Mutating a minibinder against an ABC transporter ATPase

The target was an ABC transporter ATPase from a Crocinitomicaceae bacterium.

Target sequence: MESDQIIWQQDADLCAENWSAMSDDSRTWVYFANRALSHQEAQGFLEGLEGFLAGWEAHGKRLEASWRLCGNRLLFIAVNESNAPATGCSIDTSVAYLRKCTNGWENPVDWFDRQSNLYKVGEKWCEASNSDFWALRKSHRISDETEVVNVVHQKMESCRRKVVIPFAMSWHAEMW

Starting minibinder sequence: MKSLEDLAEEFIEEVEAAPDDEVLEVVDEAYRRLFREYVRIPSTEIYEAMKRVMAAARRKLDR

Predicted complex (target, then binder):
């Protein structure tokens, strides 16, 4: 039986030591998993991610990289490109890492699924496909004030902000 | 591999041709394909393409 703990870990918000110091013009990537990681899973994942980022390079130059993990489900990766920009090959390497890093788990994670819209009813987190989310919006079960997880972030400045926000302030309002 | 724009346009055409009760399934498939296959493209560009697909769906279902 699924529980709200596999949808969104409400108080989980972790970041690398250098996250707050990353420049505002850092290049960013956003990944949204098909489920939330448990606390234990998140610790193991982040240890592995730290190891990957420590060796992550472009053209033989180490990338200045950082991460933030919200709700144990929404992952930000950032690179300060002042000294060394990420390349297509380096992006491919990071994607390959994320596709494979949980393959040994009992329940592997898909960081590329992007099928779910997360919204809050009272204190309970719920998820819906695009079609179900549309129906909820049309029937007014999702209002402008409904808290949602915002998974669209264009700049580092946005990646630093609170990701649980009212529907009206989220990219969801641009689509539904 | 098709460009992001070309694939998004194909999904728009598929939305326009689909029976009303299948439109949102096409949108879900577009989400799946675009984010899984276009990993080098910034996610914001993928979301902009998805907004165009969703606008076609809204035009069809809200008329």
């Amino acid at each position: 039986m699924e529980s709200d703990q596999i949808i969104w870990q409400q108080d989980a918000d972790l970041c690398a030591e250098n996250w707050s110091a990353m420049s505002d013009d850092s290049r960013t990537w956003v990944y949204f998993a098909n489920r939330a990681l448990s606390h234990q899973e998140a610790q193991g994942f982040l240890e592995g991610l730290e190891g990957f980022l420590a060796g992550w390079e472009a053209h033989g130059k180490r990338l200045e990289a950082s991460w933030r993990l919200c709700g144990n489900r929404l992952l930000f990766i950032a690179v300060n490109e002042s000294n060394a920009p990420a390349t297509g090959c380096s992006i491919d390497t990071s994607v390959a890492y994320l596709r494979k890093c949980t393959n040994g788990w009992e329940n592997p994670v898909d960081w590329f699924d992007r099928q779910s819209n997360l919204y809050k009813v009272g204190e309970k987190w719920c998820e819906a496909s695009n079609s179900d989310f549309w129906a909820l919006r049309k029937s007014h079960r999702i209002s402008d004030e409904t808290e949602v997880v915002n998974v669209v972030h264009q700049k580092m400045e946005s990646c630093r902000r609170k990701v649980v926000i009212p529907f009206a302030m989220s990219w969801h309002a641009e689509m539904w | 591999m098709k460009s992001l724009e070309d694939l998004a346009e194909e999904f728009i055409e598929e939305v326009e041709a689909a029976p009303d009760d299948e439109v949102l399934e096409v949108v879900d498939e577009a989400y799946r394909r675009l984010f899984r296959e276009y990993v080098r493209i910034p996610s914001t560009e993928i979301y902009e393409a998805m907004k165009r697909v969703m606008a076609a769906a809204r035009r069809k279902l809200d008329r």

All structures and binding outcomes here were computed, not measured.

Trial 1. In simulations of the complex, the F35E variant was predicted to bind less favorably than the starting design, which remained the template. Phe35, on the binder's second helix, had rested against target Arg114. Glutamate could in principle pair with that arginine, but the variant could not be placed reliably on the target. Losing the aromatic surface may have been the problem.

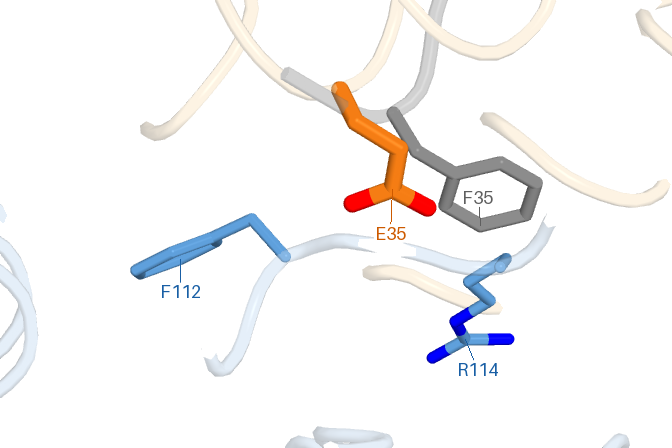
F35E beside target Phe112 and Arg114, with the old side chain in gray, the new one in orange and target residues in blue. Dashes in these pictures mark polar contacts in a single prediction; the text counts only contacts that most of the models share.

Trial 2. According to the prediction, D28E/D62I made the binder worse at holding the target. In the template, Asp28 on helix 2 hydrogen-bonded to target Asn130, and Asp62 on helix 3 formed a salt bridge with target Lys138. Lengthening one acid and removing the other could have disturbed either link, but the modelled complex was too uncertain to tell.

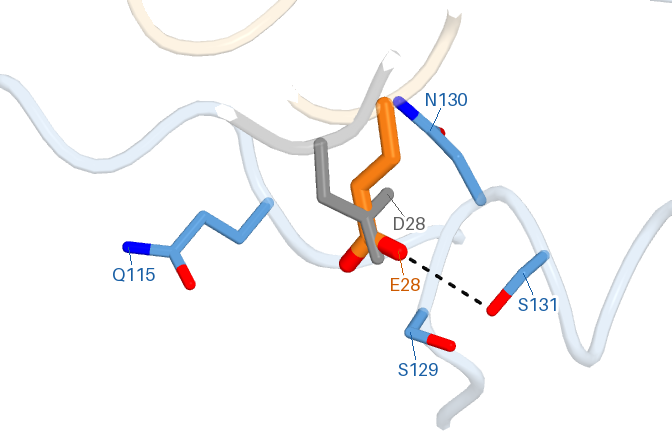
D28E with target Gln115, Asn130 and Ser131.

Trial 3. Against the template, R40Y/D62S lost on predicted affinity. Arg40, in the binder's loop between helices 2 and 3, had paired with target Asp92 and hydrogen-bonded to the backbone of target Gly88. The uncharged tyrosine only grazed target Trp29, Ile91 and Asp92, while binder Ser62 gave up the bridge to target Lys138. Hydrogen bonds to target Arg99 and Arg114 also disappeared. Either mutation could have been responsible.

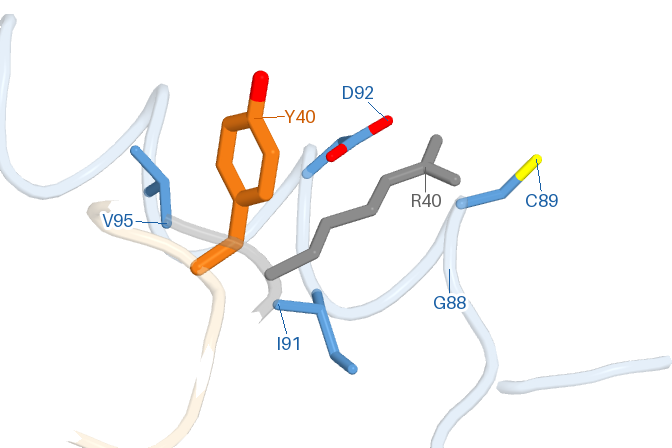
R40Y with target Gly88, Ile91 and Asp92.

Trial 4. The Y31I/K51L variant was computed to bind about as favorably as the template, and was not kept. On binder helix 2, Ile31 retained the tyrosine's contact with target Arg114 but not Asn130. On helix 3, Leu51 still touched target Met175 but lacked the lysine's salt bridge to Glu174. New hydrogen bonds to the target backbone, and relief of the repulsion between binder Glu48 and target Glu174, may have offset the losses.

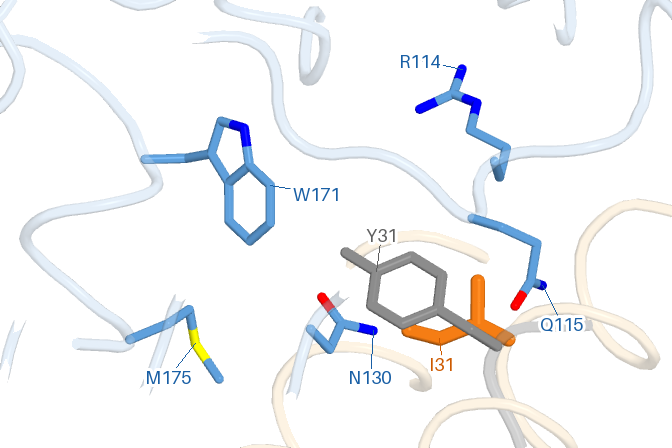
Y31I with target Arg114, Gln115 and Asn130.

Trial 5. L24M/R58K was predicted to make the binder better at holding the target, and the variant became the template. On helix 2, Leu24 had lain against target Ser131 and Trp134, whereas the more flexible methionine lay against target Asn130 and Ser131. On helix 3, Lys58 leaned on target Trp134 just as the arginine had. These modest shifts did not clearly explain the gain or show which mutation supplied it.

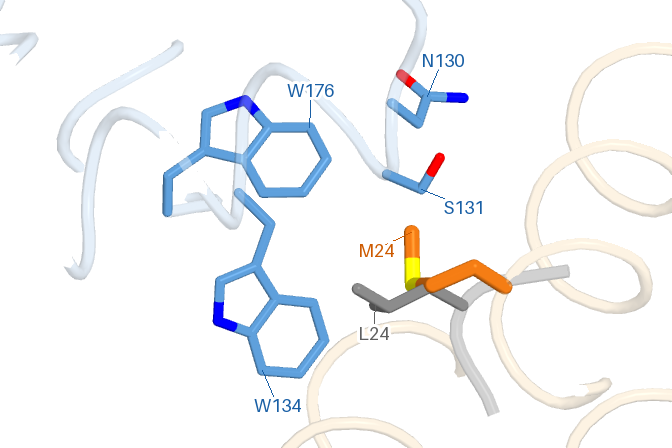
L24M with target Asn130, Ser131 and Trp134.

Trial 6. Against the new template, D28Y/Y31W lost on computed affinity. Binder Tyr28 touched target Asn130 and Ser131, but without the hydrogen bonds that Asp28 had made to target Gln115 and Asn130. Binder Trp31 kept the tyrosine's packing and added a hydrogen bond to the backbone of target Arg114. Meanwhile, binder Met24 and Lys58 lost their packing, suggesting that the bulkier rings had nudged this end of the binder out of place.

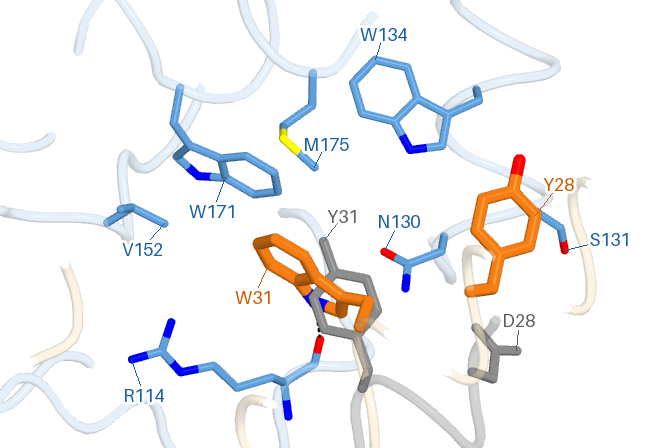
D28Y/Y31W with target Arg114, Asn130, Ser131, Trp171 and Met175.

Trial 7. In simulations of the complex, Y31M/V39Q was predicted to bind more favorably than the template, and both mutations were carried forward. Binder Met31 touched target Arg114 and Trp171, where the tyrosine had touched Asn130, Trp171 and Met175. In the binder's loop, Gln39 kept the valine's contact with target Val95, reached Phe112 and gained a backbone hydrogen bond with Trp29. A better anchored loop may have outweighed the links lost to target Gln115 and Lys138, though neither mutation was tested alone.

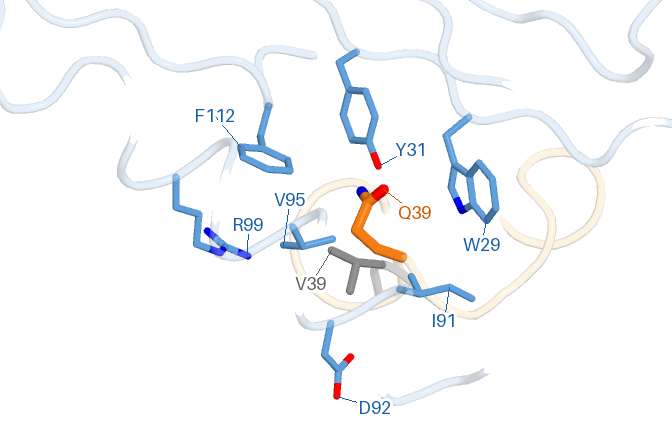
V39Q with target Trp29, Val95 and Phe112.

Trial 8. According to the prediction, S43P made the binder far worse at holding the target. Ser43, early in binder helix 3, had only brushed target His153 and Gln154, and the proline made similarly faint contact with target Val30 and Arg114. However, binder Arg40 lost its backbone hydrogen bond with target Arg27, and binder Arg36 came away from target Phe112. Proline restricts the backbone, so it may have distorted the adjoining loop.

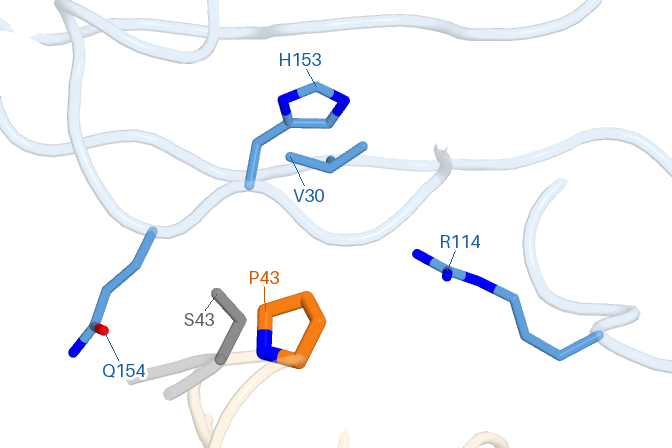
S43P with target Val30, Arg114, His153 and Gln154.

Trial 9. F35L/Y47W lost heavily to the template on predicted affinity. Binder Leu35 still met target Arg114, and Trp47 on helix 3 added target Val151 to the tyrosine's contacts with Val152 and Trp171. Binder Lys58 lost a hydrogen bond to the backbone of target Met175, but the contacts hardly accounted for so large a drop. The shapes of the original rings may have mattered.

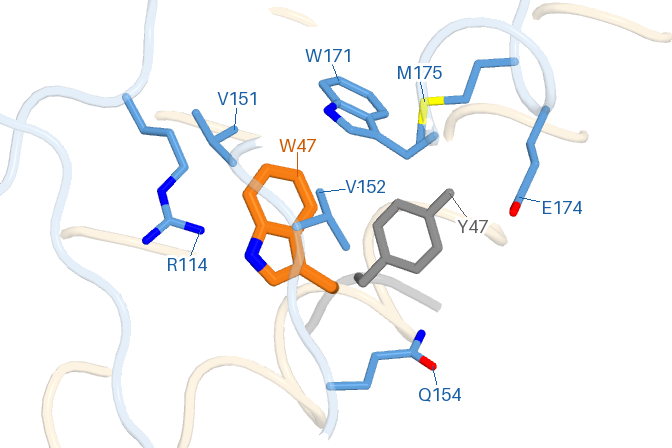
Y47W with target Val151, Val152 and Trp171.

Trial 10. Simulations predicted that the F35H/R36E variant would bind less favorably than the template. Binder His35 stayed against target Arg114 and added a hydrogen bond to it. Next door on helix 2, Arg36 had formed a salt bridge with target Asp110 and hydrogen bonds with Arg99 and Phe112, whereas Glu36 found no lasting partner. Reversing the charge removed a repulsion with target Arg99, but probably sacrificed more than it gained, although His35 could have shared the blame.

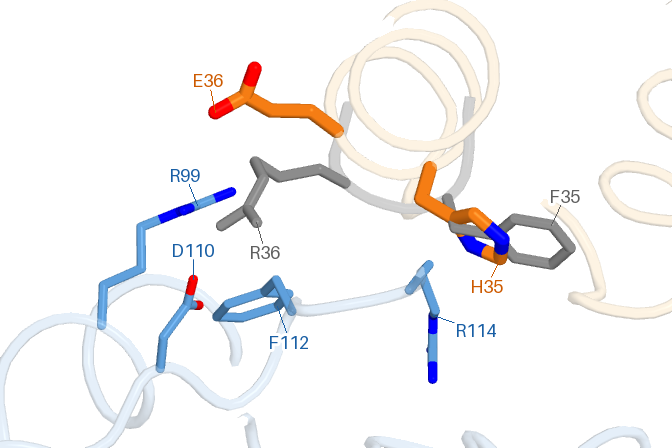
F35H/R36E with target Arg99, Asp110, Phe112 and Arg114.

Trial 11. M24K/R40L left the binder much worse at holding the target, according to the prediction. Binder Lys24 kept the methionine's contact with target Ser131 but not Trp134. Binder Leu40 settled against target Ile91, Asp92 and Val95, giving up the arginine's salt bridge to Asp92 and hydrogen bonds with Arg27 and Gly88. Together with trial 3, this suggested that the site preferred arginine's charge and hydrogen bonding, though both trials included a second mutation.

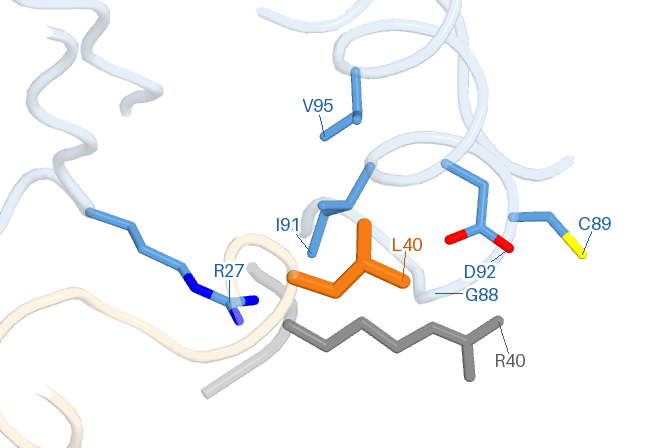
R40L with target Arg27, Gly88, Ile91, Asp92 and Val95.

Trial 12. Against the template, Y47F lost on modelled affinity. Removing the hydroxyl left the binder's ring on target Val152 and Trp171, and added contacts with target Gln154, Glu174 and Met175. That wider packing did not explain the decline. The hydroxyl may have suited these partly polar surroundings: it had no hydrogen bond to the target in this template, but Tyr47 had made one to target Arg114 in the starting design.

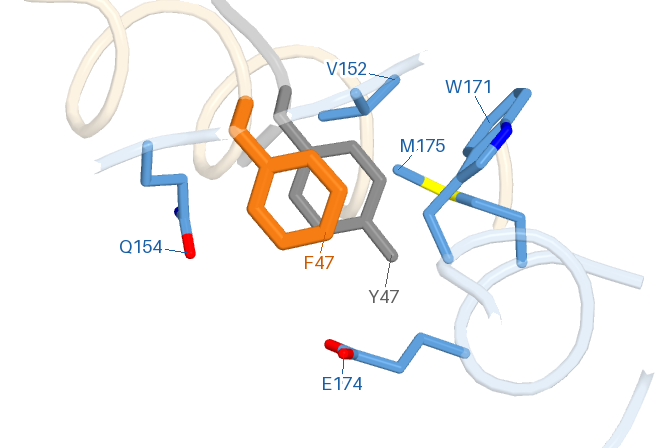
Y47F with target Val152, Gln154, Trp171, Glu174 and Met175.

Trial 13. In simulations, the M24H/Y47V variant was predicted to bind far less favorably than the template. Binder Met24 had rested on target Ser131 and Trp134, and binder Tyr47 on target Val152 and Trp171. No dependable arrangement emerged for the variant, so its contacts were unknown. A more polar histidine and a much shorter valine could plausibly have weakened both patches at once.

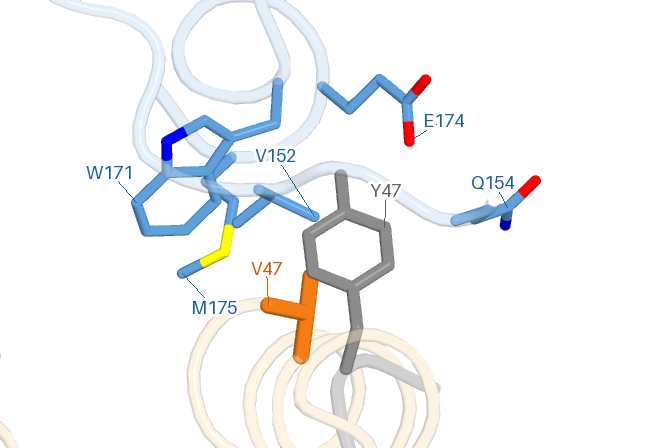
Y47V with target Val152, Gln154 and Trp171.

Trial 14. According to the prediction, M50E made the binder far better at holding the target, and it joined the template. Met50 on binder helix 3 had touched target Met175, while the glutamate formed a salt bridge with target Arg114. Binder Met31 and Phe35 already lay against that arginine, so giving it an opposite charge probably drove the gain. Binder Phe35 also picked up the target's Tyr31, and binder Asp28 regained its backbone hydrogen bond with target Gln115. Unlike F35E, this mutation supplied an acid while leaving the aromatic ring in place.

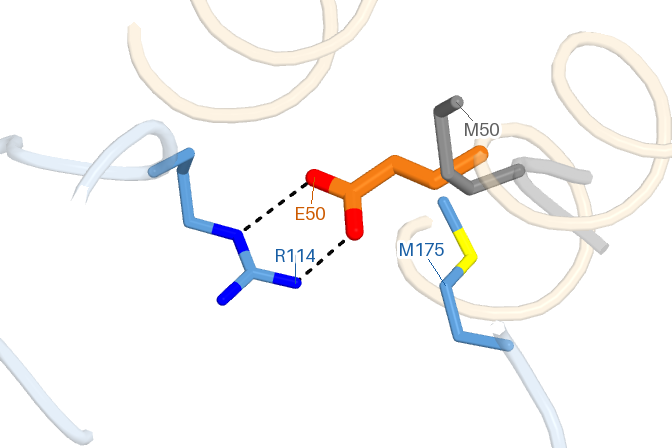
M50E with target Arg114 and Met175.

Trial 15. T44E roughly tied with the template on predicted affinity and was not kept. On binder helix 3, threonine and glutamate both rested against target Gln154, and no other contacts changed. The new acid found no positive partner, which may be why it brought no benefit.

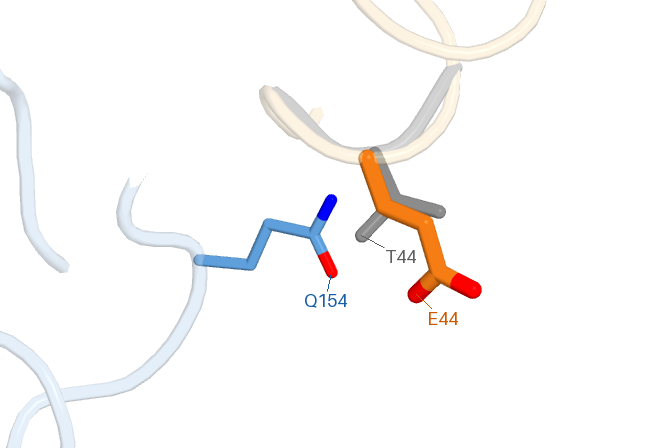
T44E with target Gln154.

Trial 16. In the simulated complex, F35P was predicted to bind far less favorably than the template. Binder Phe35 had nestled among target Tyr31, Phe112 and Arg114, of which proline reached only Arg114. The binder's loop also lost its backbone hydrogen bonds with target Trp29 and Arg27. Besides removing the aromatic ring, proline probably disrupted helix 2 and unsettled the loop that followed.

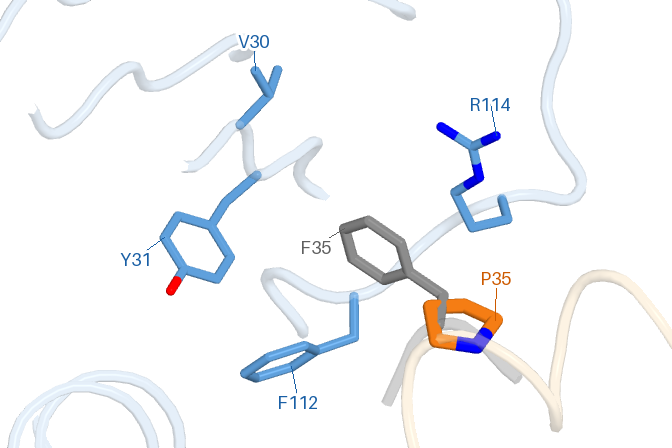
F35P with target Tyr31, Phe112 and Arg114.

The best design came from trial 14. It carried L24M/Y31M/V39Q/M50E/R58K and was predicted to bind far better than the starting design, with a confidently modelled interface.

Final sequence: MKSLEDLAEEFIEEVEAAPDDEVMEVVDEAMRRLFREYQRIPSTEIYEAEKRVMAAAKRKLDR

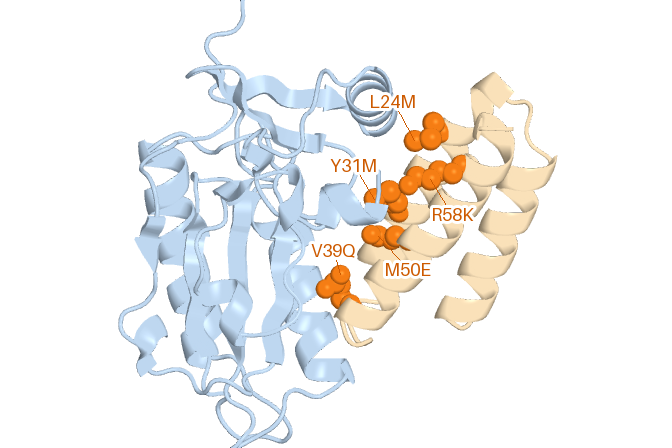
The whole final complex, with the target in pale blue, the binder in pale orange and side chains that differ from the start as orange spheres.

The predictions favored a binder that surrounded target Arg114 with both packing and an opposite charge: glutamate at position 50, phenylalanine at 35 and tyrosine at 47. They also favored keeping binder Arg36 and Arg40, which paired with target Asp110 and Asp92, respectively. Methionine at binder position 31 and glutamine at 39 helped as a pair, as did methionine at 24 and lysine at 58. The latter two joined binder Met54 and Leu61 in covering target Trp134 with nonpolar surface.

The predictions argued against proline at binder positions 35 and 43, and against replacing Phe35 or Tyr47, even with similar residues. Variants that removed Arg36 or Arg40, or enlarged positions 28 and 31 together, also fared worse. Extra contacts alone were no guarantee of better predicted binding, and an added acid paid off only where it formed a salt bridge and left the aromatic side chains in place.